User: A methionine sits on a strand of my target, in a surface patch ringed by acidic side chains. The target is the rhodanese domain of tRNA sulfurtransferase from Aeromonas hydrophila subsp. hydrophila, and the binder is a nanobody.

Target sequence: SGDNEVILDIRSMDEHNEKPLLVEGREVMHIPFFKLTTAFGDLPKEKTYLLYCDRGVMSKLQALYLKEKGFANVKVYRP

Starting binder: DVQLQASGGGSVQAGGSLRLSCVASQNLSNFNLLGWYRQVPGSQRERVALILGKVIDYAGSVEGRFTISRDNAKNSIYLQMNNLKPEDSAVYYCRAGRRNSYWGQGTQVTVSS

Predicted complex (target, then binder):
Amino acid sequence: SGDNEVILDIRSMDEHNEKPLLVEGREVMHIPFFKLTTAFGDLPKEKTYLLYCDRGVMSKLQALYLKEKGFANVKVYRP
Amino acid sequence: DVQLQASGGGSVQAGGSLRLSCVASQNLSNFNLLGWYRQVPGSQRERVALILGKVIDYAGSVEGRFTISRDNAKNSIYLQMNNLKPEDSAVYYCRAGRRNSYWGQGTQVTVSS
């Protein structure tokens, strides 16, 4: 328990470095949106990935794109 | 039951190097998450380096200086730390997980000016 959901911060490197996303009790990885499509298939498939950006627009678009490509294990993280 | 034993900490001058090791009591293939975290007194434990499946991620403050790796034959996870800075001083904890996470007991790294 506790390891089933991972937050993916898909913001740019600059945004990540200026305001790191810290969520108590949750694992957060940084994968900028432009790397996401090549990296996502390399992540463990039994976990669920919650995509984060500041406004939710890019995370929604990327989640839809990944679902269209056949990945069911993706959601959007809105704090 | 899973046990992780971390070692390799010590005192070093700024600019120096250390290699941390973490030996697991089970085959590393049992886990899809392997990582190193660190904590200074009064602060939350922070991620330093993480292997999640085939994806490797580093905290921005250590990228380019630290390298996480694994040796499945030795059931071991490593953290090579180069160009160490005083702000890297902390207790370093290894982690291995799949459904549940297991933590090492920590190894102290102290970097002096």

How do they meet?

Advisor: Every structure and binding outcome here is computed, with nothing measured. The binder's CDR2 covers that methionine, Met29, with Leu50, Leu52, Val55 and Asp57. Around it, binder Arg47, Arg95 and Arg98 form salt bridges with the target's acids. Each step is compared with the parent, the best design up to that point.

User: Assuming the K54E/D57P/R95G variant were built, would it beat the parent at binding the target?

Advisor: Probably not; it is predicted to fall far short. In the parent, binder Lys54 lies against target Asp42 with a hydrogen bond between their backbones, Asp57 touches target Met29, and Arg95 in CDR3 pairs with target Asp3 and Glu27. The variant has no reliable pose. Glutamate would put an acid beside an acid, proline constrains the backbone, and glycine removes the salt bridges, so any of them could be responsible.

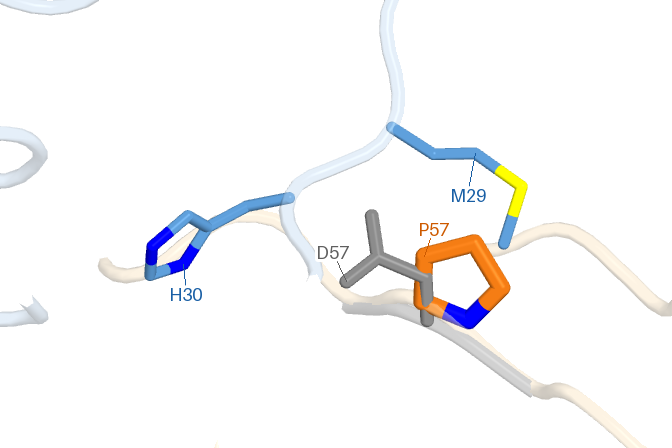
D57P laid onto the parent's pose near target Met29 and His30, with the old side chain gray, the new one orange and target residues blue. Each close-up shows one of several predicted models, with close polar atoms joined by dashes; the text counts only contacts that most of the models share.

User: Assume L52W/K54Y were introduced. Is binding predicted to drop?

Advisor: Yes, it is predicted to drop sharply. Binder Leu52 nestles among target Val6, Met29, Leu43, Pro44 and Lys47, close to where Lys54 meets target Asp42. The variant cannot be placed with confidence. Tryptophan may be too bulky for leucine's spot, and tyrosine gives up a positive charge beside the acid.

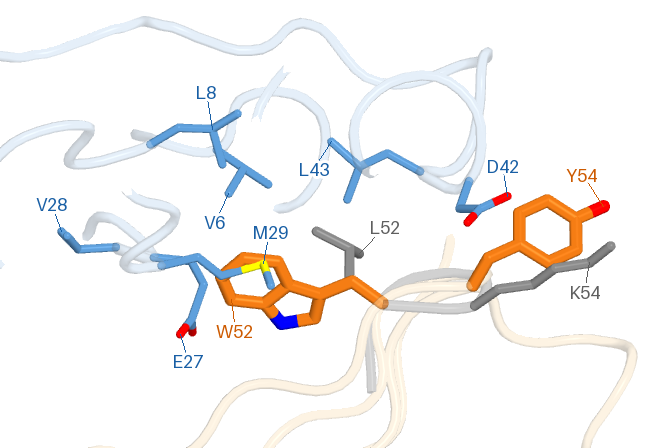
L52W/K54Y laid onto the parent's pose, with target residues including Val6, Met29, Asp42 and Leu43.

User: Does the L52F/K54L variant hold on to the target more tightly?

Advisor: Seemingly not; its predicted grip loosens greatly, and no dependable complex emerges. Phenylalanine keeps binder position 52 hydrophobic, but a flat ring may not fit where branched leucine does. Leucine at 54 also removes the charge near target Asp42, so the two effects cannot be separated.

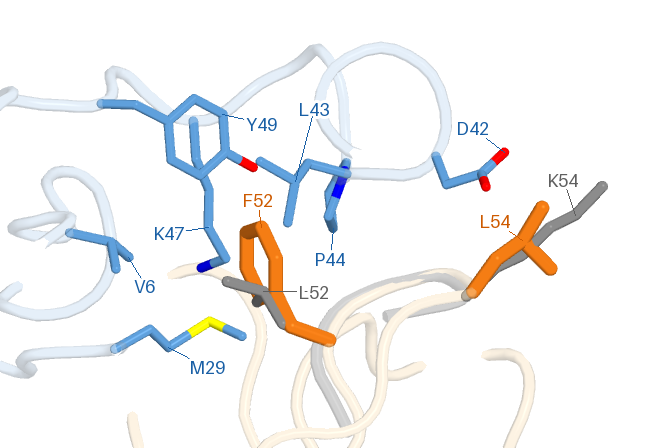
L52F/K54L laid onto the parent's pose, with target residues including Met29, Asp42, Leu43 and Pro44.

User: Does R98K/R99W reduce the binder's affinity for the target?

Advisor: Yes, it greatly reduces the predicted affinity. In CDR3, Arg98 makes a salt bridge with target Glu46 and a backbone hydrogen bond to target Lys47, while Arg99 only grazes target Asp3 and Asn4. The new contacts are too uncertain to read. Lysine keeps the charge but lacks arginine's broad hydrogen-bonding head, and tryptophan trades a charge for bulk on a polar rim.

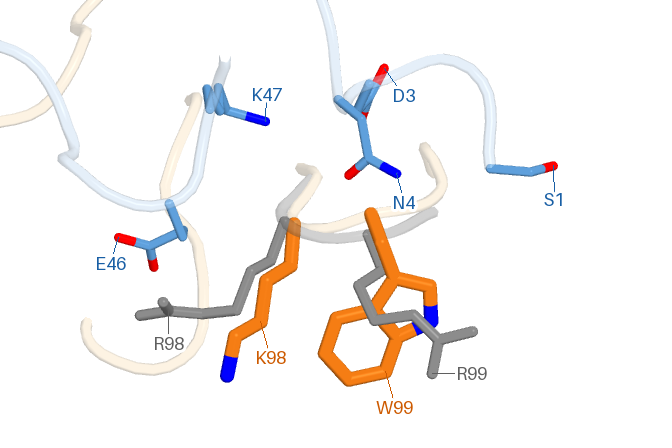
R98K/R99W laid onto the parent's pose near target Asp3, Asn4, Glu46 and Lys47.

User: Is this binder improved by D57E/R98D?

Advisor: It appears not; predicted binding worsens. Binder Glu57 still touches target Met29 and adds a hydrogen bond to the backbone of target His30. Binder Asp98 keeps the backbone bond to target Lys47, but now faces Glu46 with a like charge where there was a salt bridge. Binder Arg95 and Ser101 also lose their bonds to target Asp3. The charge reversal is the likelier cause.

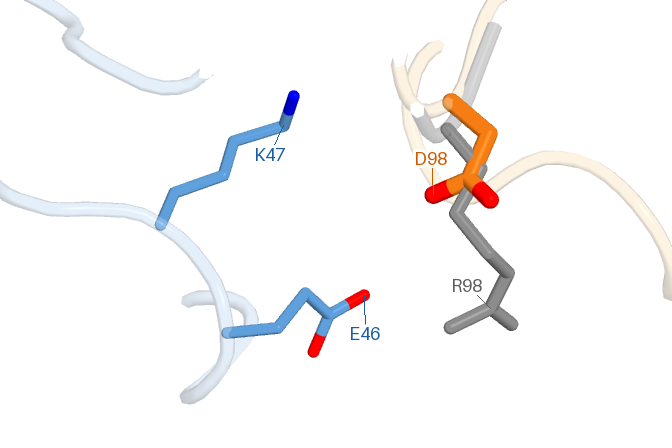
R98D beside target Glu46 and Lys47.

User: Is G53T/S101L predicted to strengthen or weaken binding?

Advisor: It is predicted to weaken it severely. Gly53 in CDR2 just skims target Asp42 and Pro44, and Ser101 in CDR3 hydrogen-bonds to target Asp3 through both backbone and side chain. With no trustworthy pose, the reasons are inferred: threonine may crowd or strain the loop, and leucine has no hydroxyl to offer the acid.

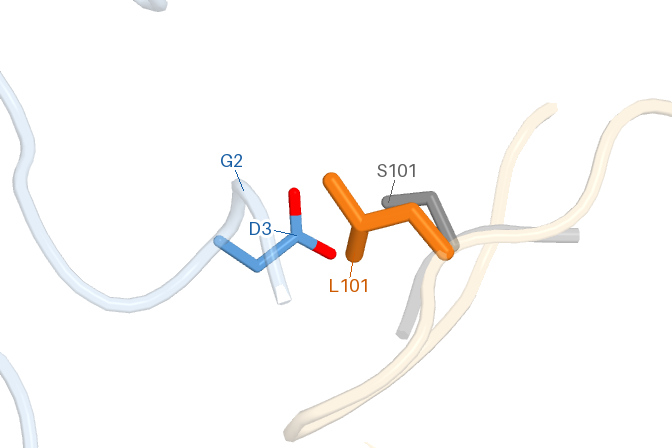
S101L laid onto the parent's pose near target Gly2 and Asp3.

User: If D57R/R99G were built, would it beat the parent?

Advisor: Probably not; it is expected to fall well behind, and its position on the target is unresolved. Binder Asp57 rests on target Met29 and binder Arg99 hardly reaches the target, so the contacts do not explain so large a loss.

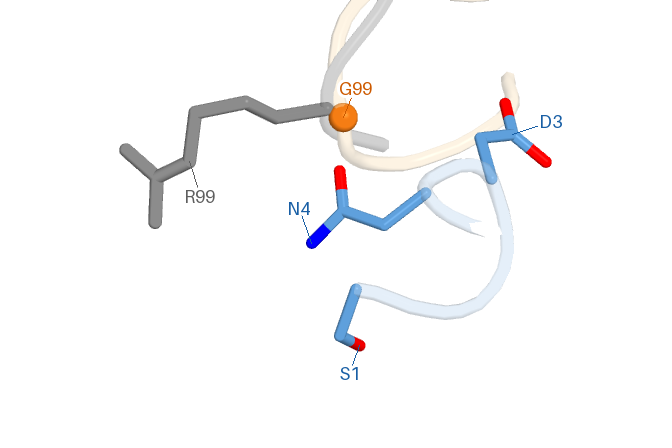
R99G laid onto the parent's pose near target Ser1, Asp3 and Asn4.

User: Suppose N32D/S101N were introduced. Is binding predicted to drop?

Advisor: No, it is predicted to rise, and this variant becomes the parent. In CDR1, Asn32 touches target Pro44 and hydrogen-bonds to target Glu46. Asp32 keeps the proline contact and gains a salt bridge with target Lys47, though it sits near the like charge of Glu46.

Binder Asn101 loses serine's bonds to target Asp3. Elsewhere, binder Arg95 lets go of that same acid, and binder Asp57 leaves target Met29. The new salt bridge plausibly outweighs these losses, but neither mutation is seen alone.

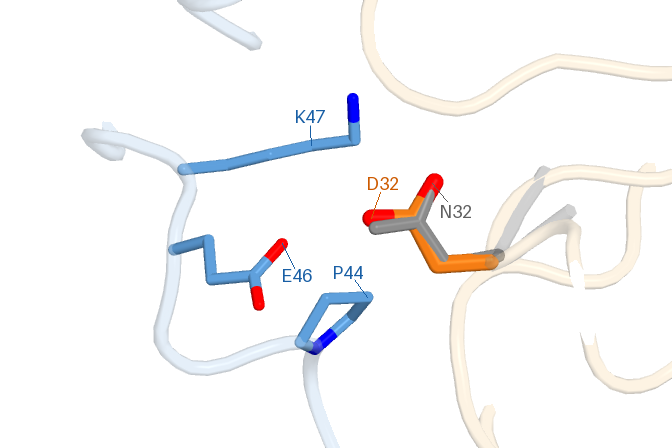
N32D with target Pro44, Glu46 and Lys47.

User: Does V55A/R99K hold the target more tightly?

Advisor: Seemingly not; the modelled grip is far looser, with no convincing pose. Binder Val55 fits against target Met29, Ala39, Asp42 and Leu43, whereas Arg99 only brushes target Asp3. Alanine would leave part of that largely hydrophobic patch uncovered, which seems more costly than a conservative swap at the edge.

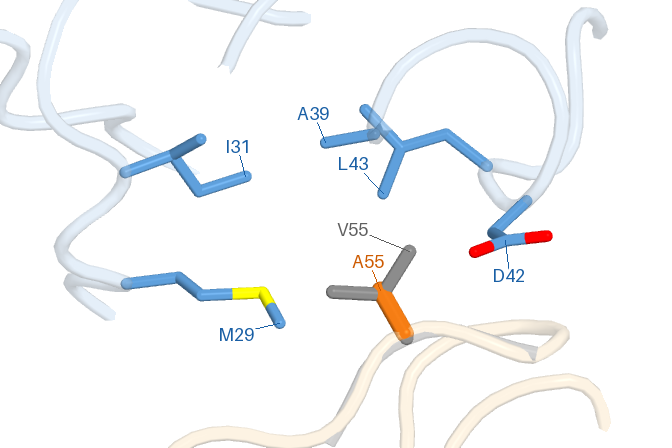
V55A with target Met29, Ile31, Ala39, Asp42 and Leu43.

User: Does L52Q/R95H reduce affinity?

Advisor: Yes, computed affinity falls steeply. The parent has Leu52 in the target's hydrophobic patch and Arg95 paired with target Glu27, while the variant finds no settled placement. Glutamine would put a polar amide among nonpolar groups, and histidine, shorter and mostly neutral, would probably lose the salt bridge.

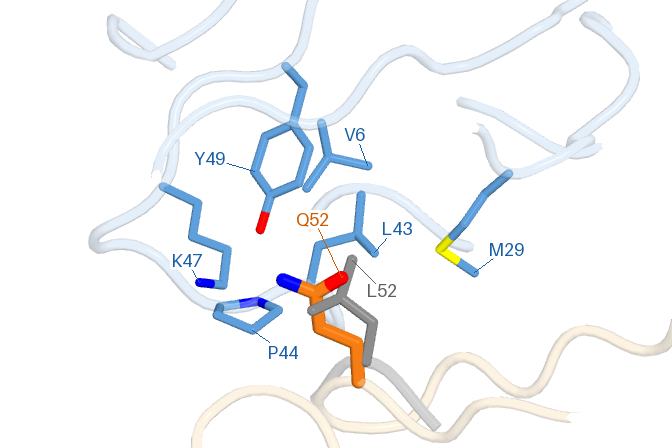
L52Q laid onto the parent's pose, with target residues including Val6, Met29, Leu43 and Pro44.

User: Is the binder improved by L33R/K54R/N100R?

Advisor: It appears so; predicted binding improves, and this is the new parent. Leu33 in CDR1 has no lasting target contact, but Arg33 forms a salt bridge with target Glu27 and a hydrogen bond to the backbone of target Asp3, despite the like charge of target Lys47 nearby.

Binder Arg54 keeps lysine's packing and backbone bond with target Asp42 and adds a salt bridge to it. Position 100 in CDR3 makes no regular contact before or after, and binder Asp57 now leans on target His30. The two new charge pairs probably explain the gain, in unknown shares.

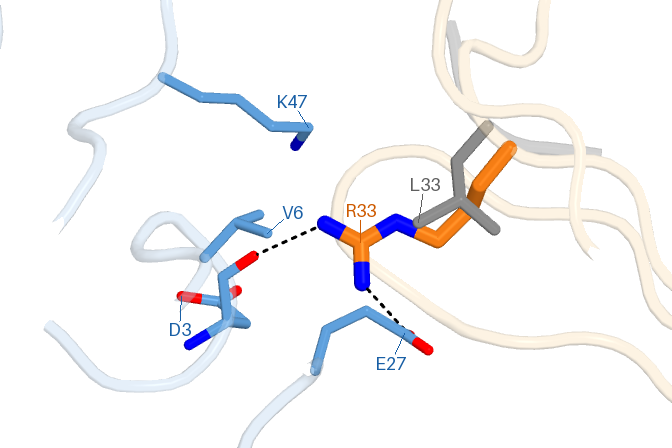
L33R with target Asp3, Val6, Glu27 and Lys47.

User: Is L28I/N101S predicted to strengthen or weaken binding?

Advisor: It is predicted to strengthen it, so both mutations carry forward. Returning to serine at binder position 101 restores the backbone and side-chain hydrogen bonds to target Asp3 that asparagine lacks. Position 28 in CDR1 does not engage the target with either residue. Target Glu27 gains packing from binder Tyr37 and loses its salt bridge with binder Arg47, both framework residues. Serine is the likelier contributor, though isoleucine could act indirectly.

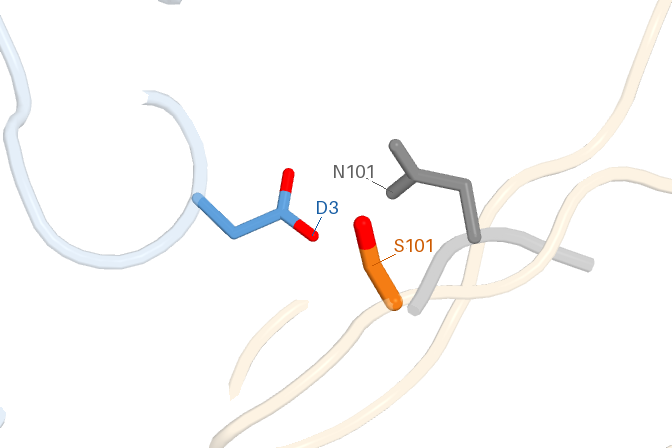
N101S beside target Asp3.

User: Assuming R33K/R54N/R100W were built, would it bind better than the parent?

Advisor: Probably not; it is predicted to bind far worse, with no well-defined complex. Lysine at binder position 33 may not reach both target Glu27 and the Asp3 backbone as arginine does. Asparagine at 54 cannot make the salt bridge with target Asp42, and tryptophan adds bulk where Arg100 lightly meets target Asp3.

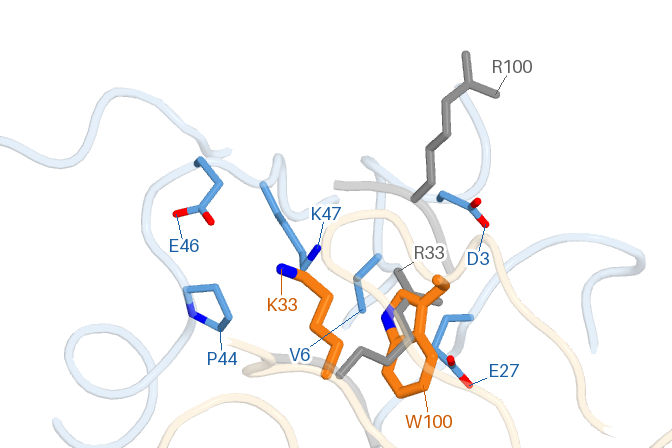
R33K/R100W laid onto the parent's pose, with target residues including Asp3, Glu27, Glu46 and Lys47.

User: With L52N/R54T introduced, is binding predicted to drop?

Advisor: Yes, it is predicted to drop a long way, and the binder shifts to a different pose. Its Asn52 is away from the hydrophobic patch, only grazing target Met13 and Asn17, and Thr54 keeps none of arginine's hold on target Asp42. Losing a hydrophobic anchor and a charge pair together probably unseats CDR2.

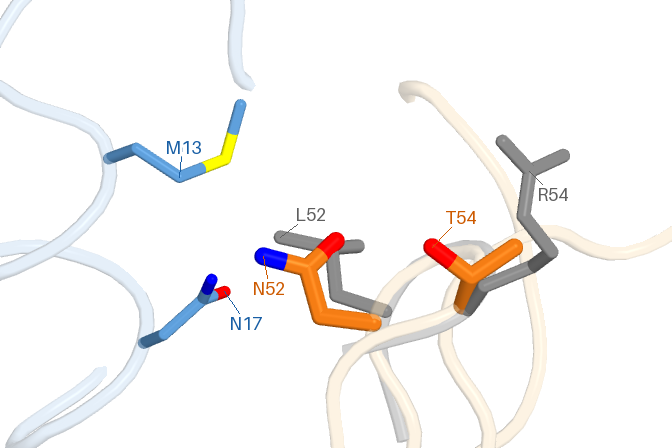
L52N/R54T near target Met13 and Asn17, with the parent laid onto the new pose.

User: Does R33H/R54H grip the target more tightly?

Advisor: Seemingly not; its predicted grip is much weaker. Binder His33 touches and hydrogen-bonds to target Glu27, but lacks the salt bridge and the bond to the Asp3 backbone. Binder His54 keeps the packing and backbone bond with target Asp42, again without a salt bridge. Binder Val55 also loses target Ala39, and Ser101 loses its side-chain bond to target Asp3. Since both histidines still touch their acids, charge and reach seem to matter more than contact alone.

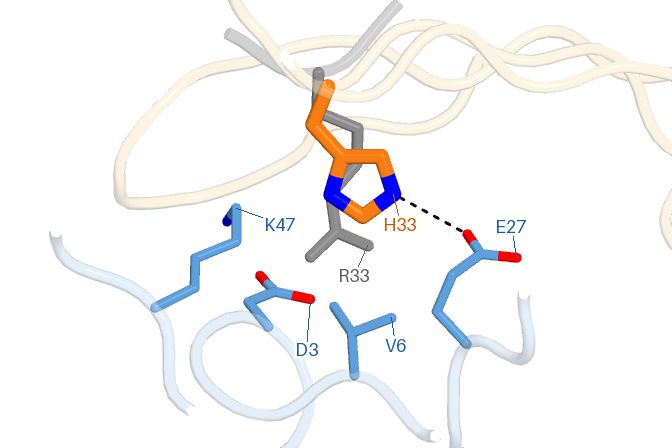
R33H with target Asp3, Val6, Glu27 and Lys47.

User: Does D32K/V55S reduce affinity for the target?

Advisor: Yes, modelled affinity is greatly reduced. The binder sits differently, and neither new residue keeps a stable contact. Lysine would turn binder Asp32's attraction to target Lys47 into repulsion, and serine removes Val55's nonpolar cover from target Met29 and Leu43. Either could dislodge it.

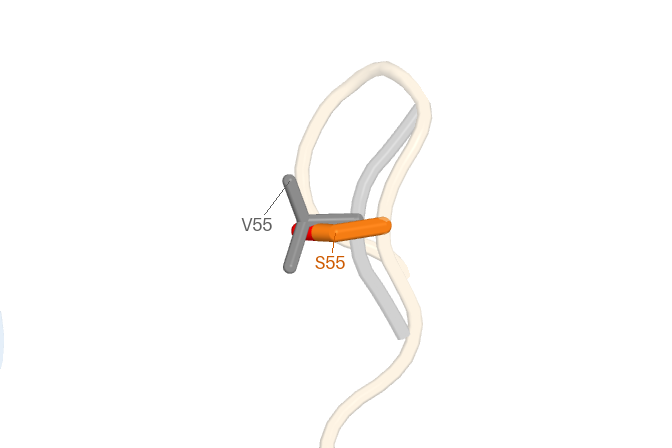
V55S with the parent laid onto the new pose and no target residue close enough to draw.

User: Which design is best overall?

Advisor: The one carrying L28I/N32D/L33R/K54R/N100R, with Ser101 as it is at the start. It is predicted to bind far better than the starting binder, and its interface is modelled with confidence.

Final binder: DVQLQASGGGSVQAGGSLRLSCVASQNISNFDRLGWYRQVPGSQRERVALILGRVIDYAGSVEGRFTISRDNAKNSIYLQMNNLKPEDSAVYYCRAGRRRSYWGQGTQVTVSS

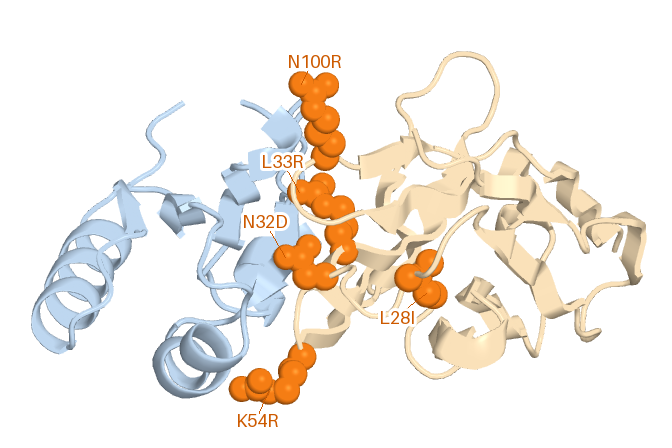
The whole final complex, with the target pale blue, the binder pale orange and side chains that differ from the start as orange spheres.

User: What does this target want from a binder?

Advisor: The predictions favor a compact aliphatic center, with binder Leu50, Leu52 and Val55 over target Met29 and its neighbors. Around it they favor arginines facing the target's acids: Arg33 to Glu27, Arg54 to Asp42, Arg95 to Asp3 and Glu27, and Arg98 to Glu46. Binder Asp32 complements target Lys47, while the hydroxyl-bearing Ser101 and Tyr37 hydrogen-bond to target Asp3 and Glu27, respectively.

Because the mutations come in groups, advice on single positions is an inference. On the binder, the predictions argue against aromatic or polar residues at 52, smaller ones at 55, charge reversals at 32 or 98, and shorter or neutral replacements for the arginines that pair with the acidic rim.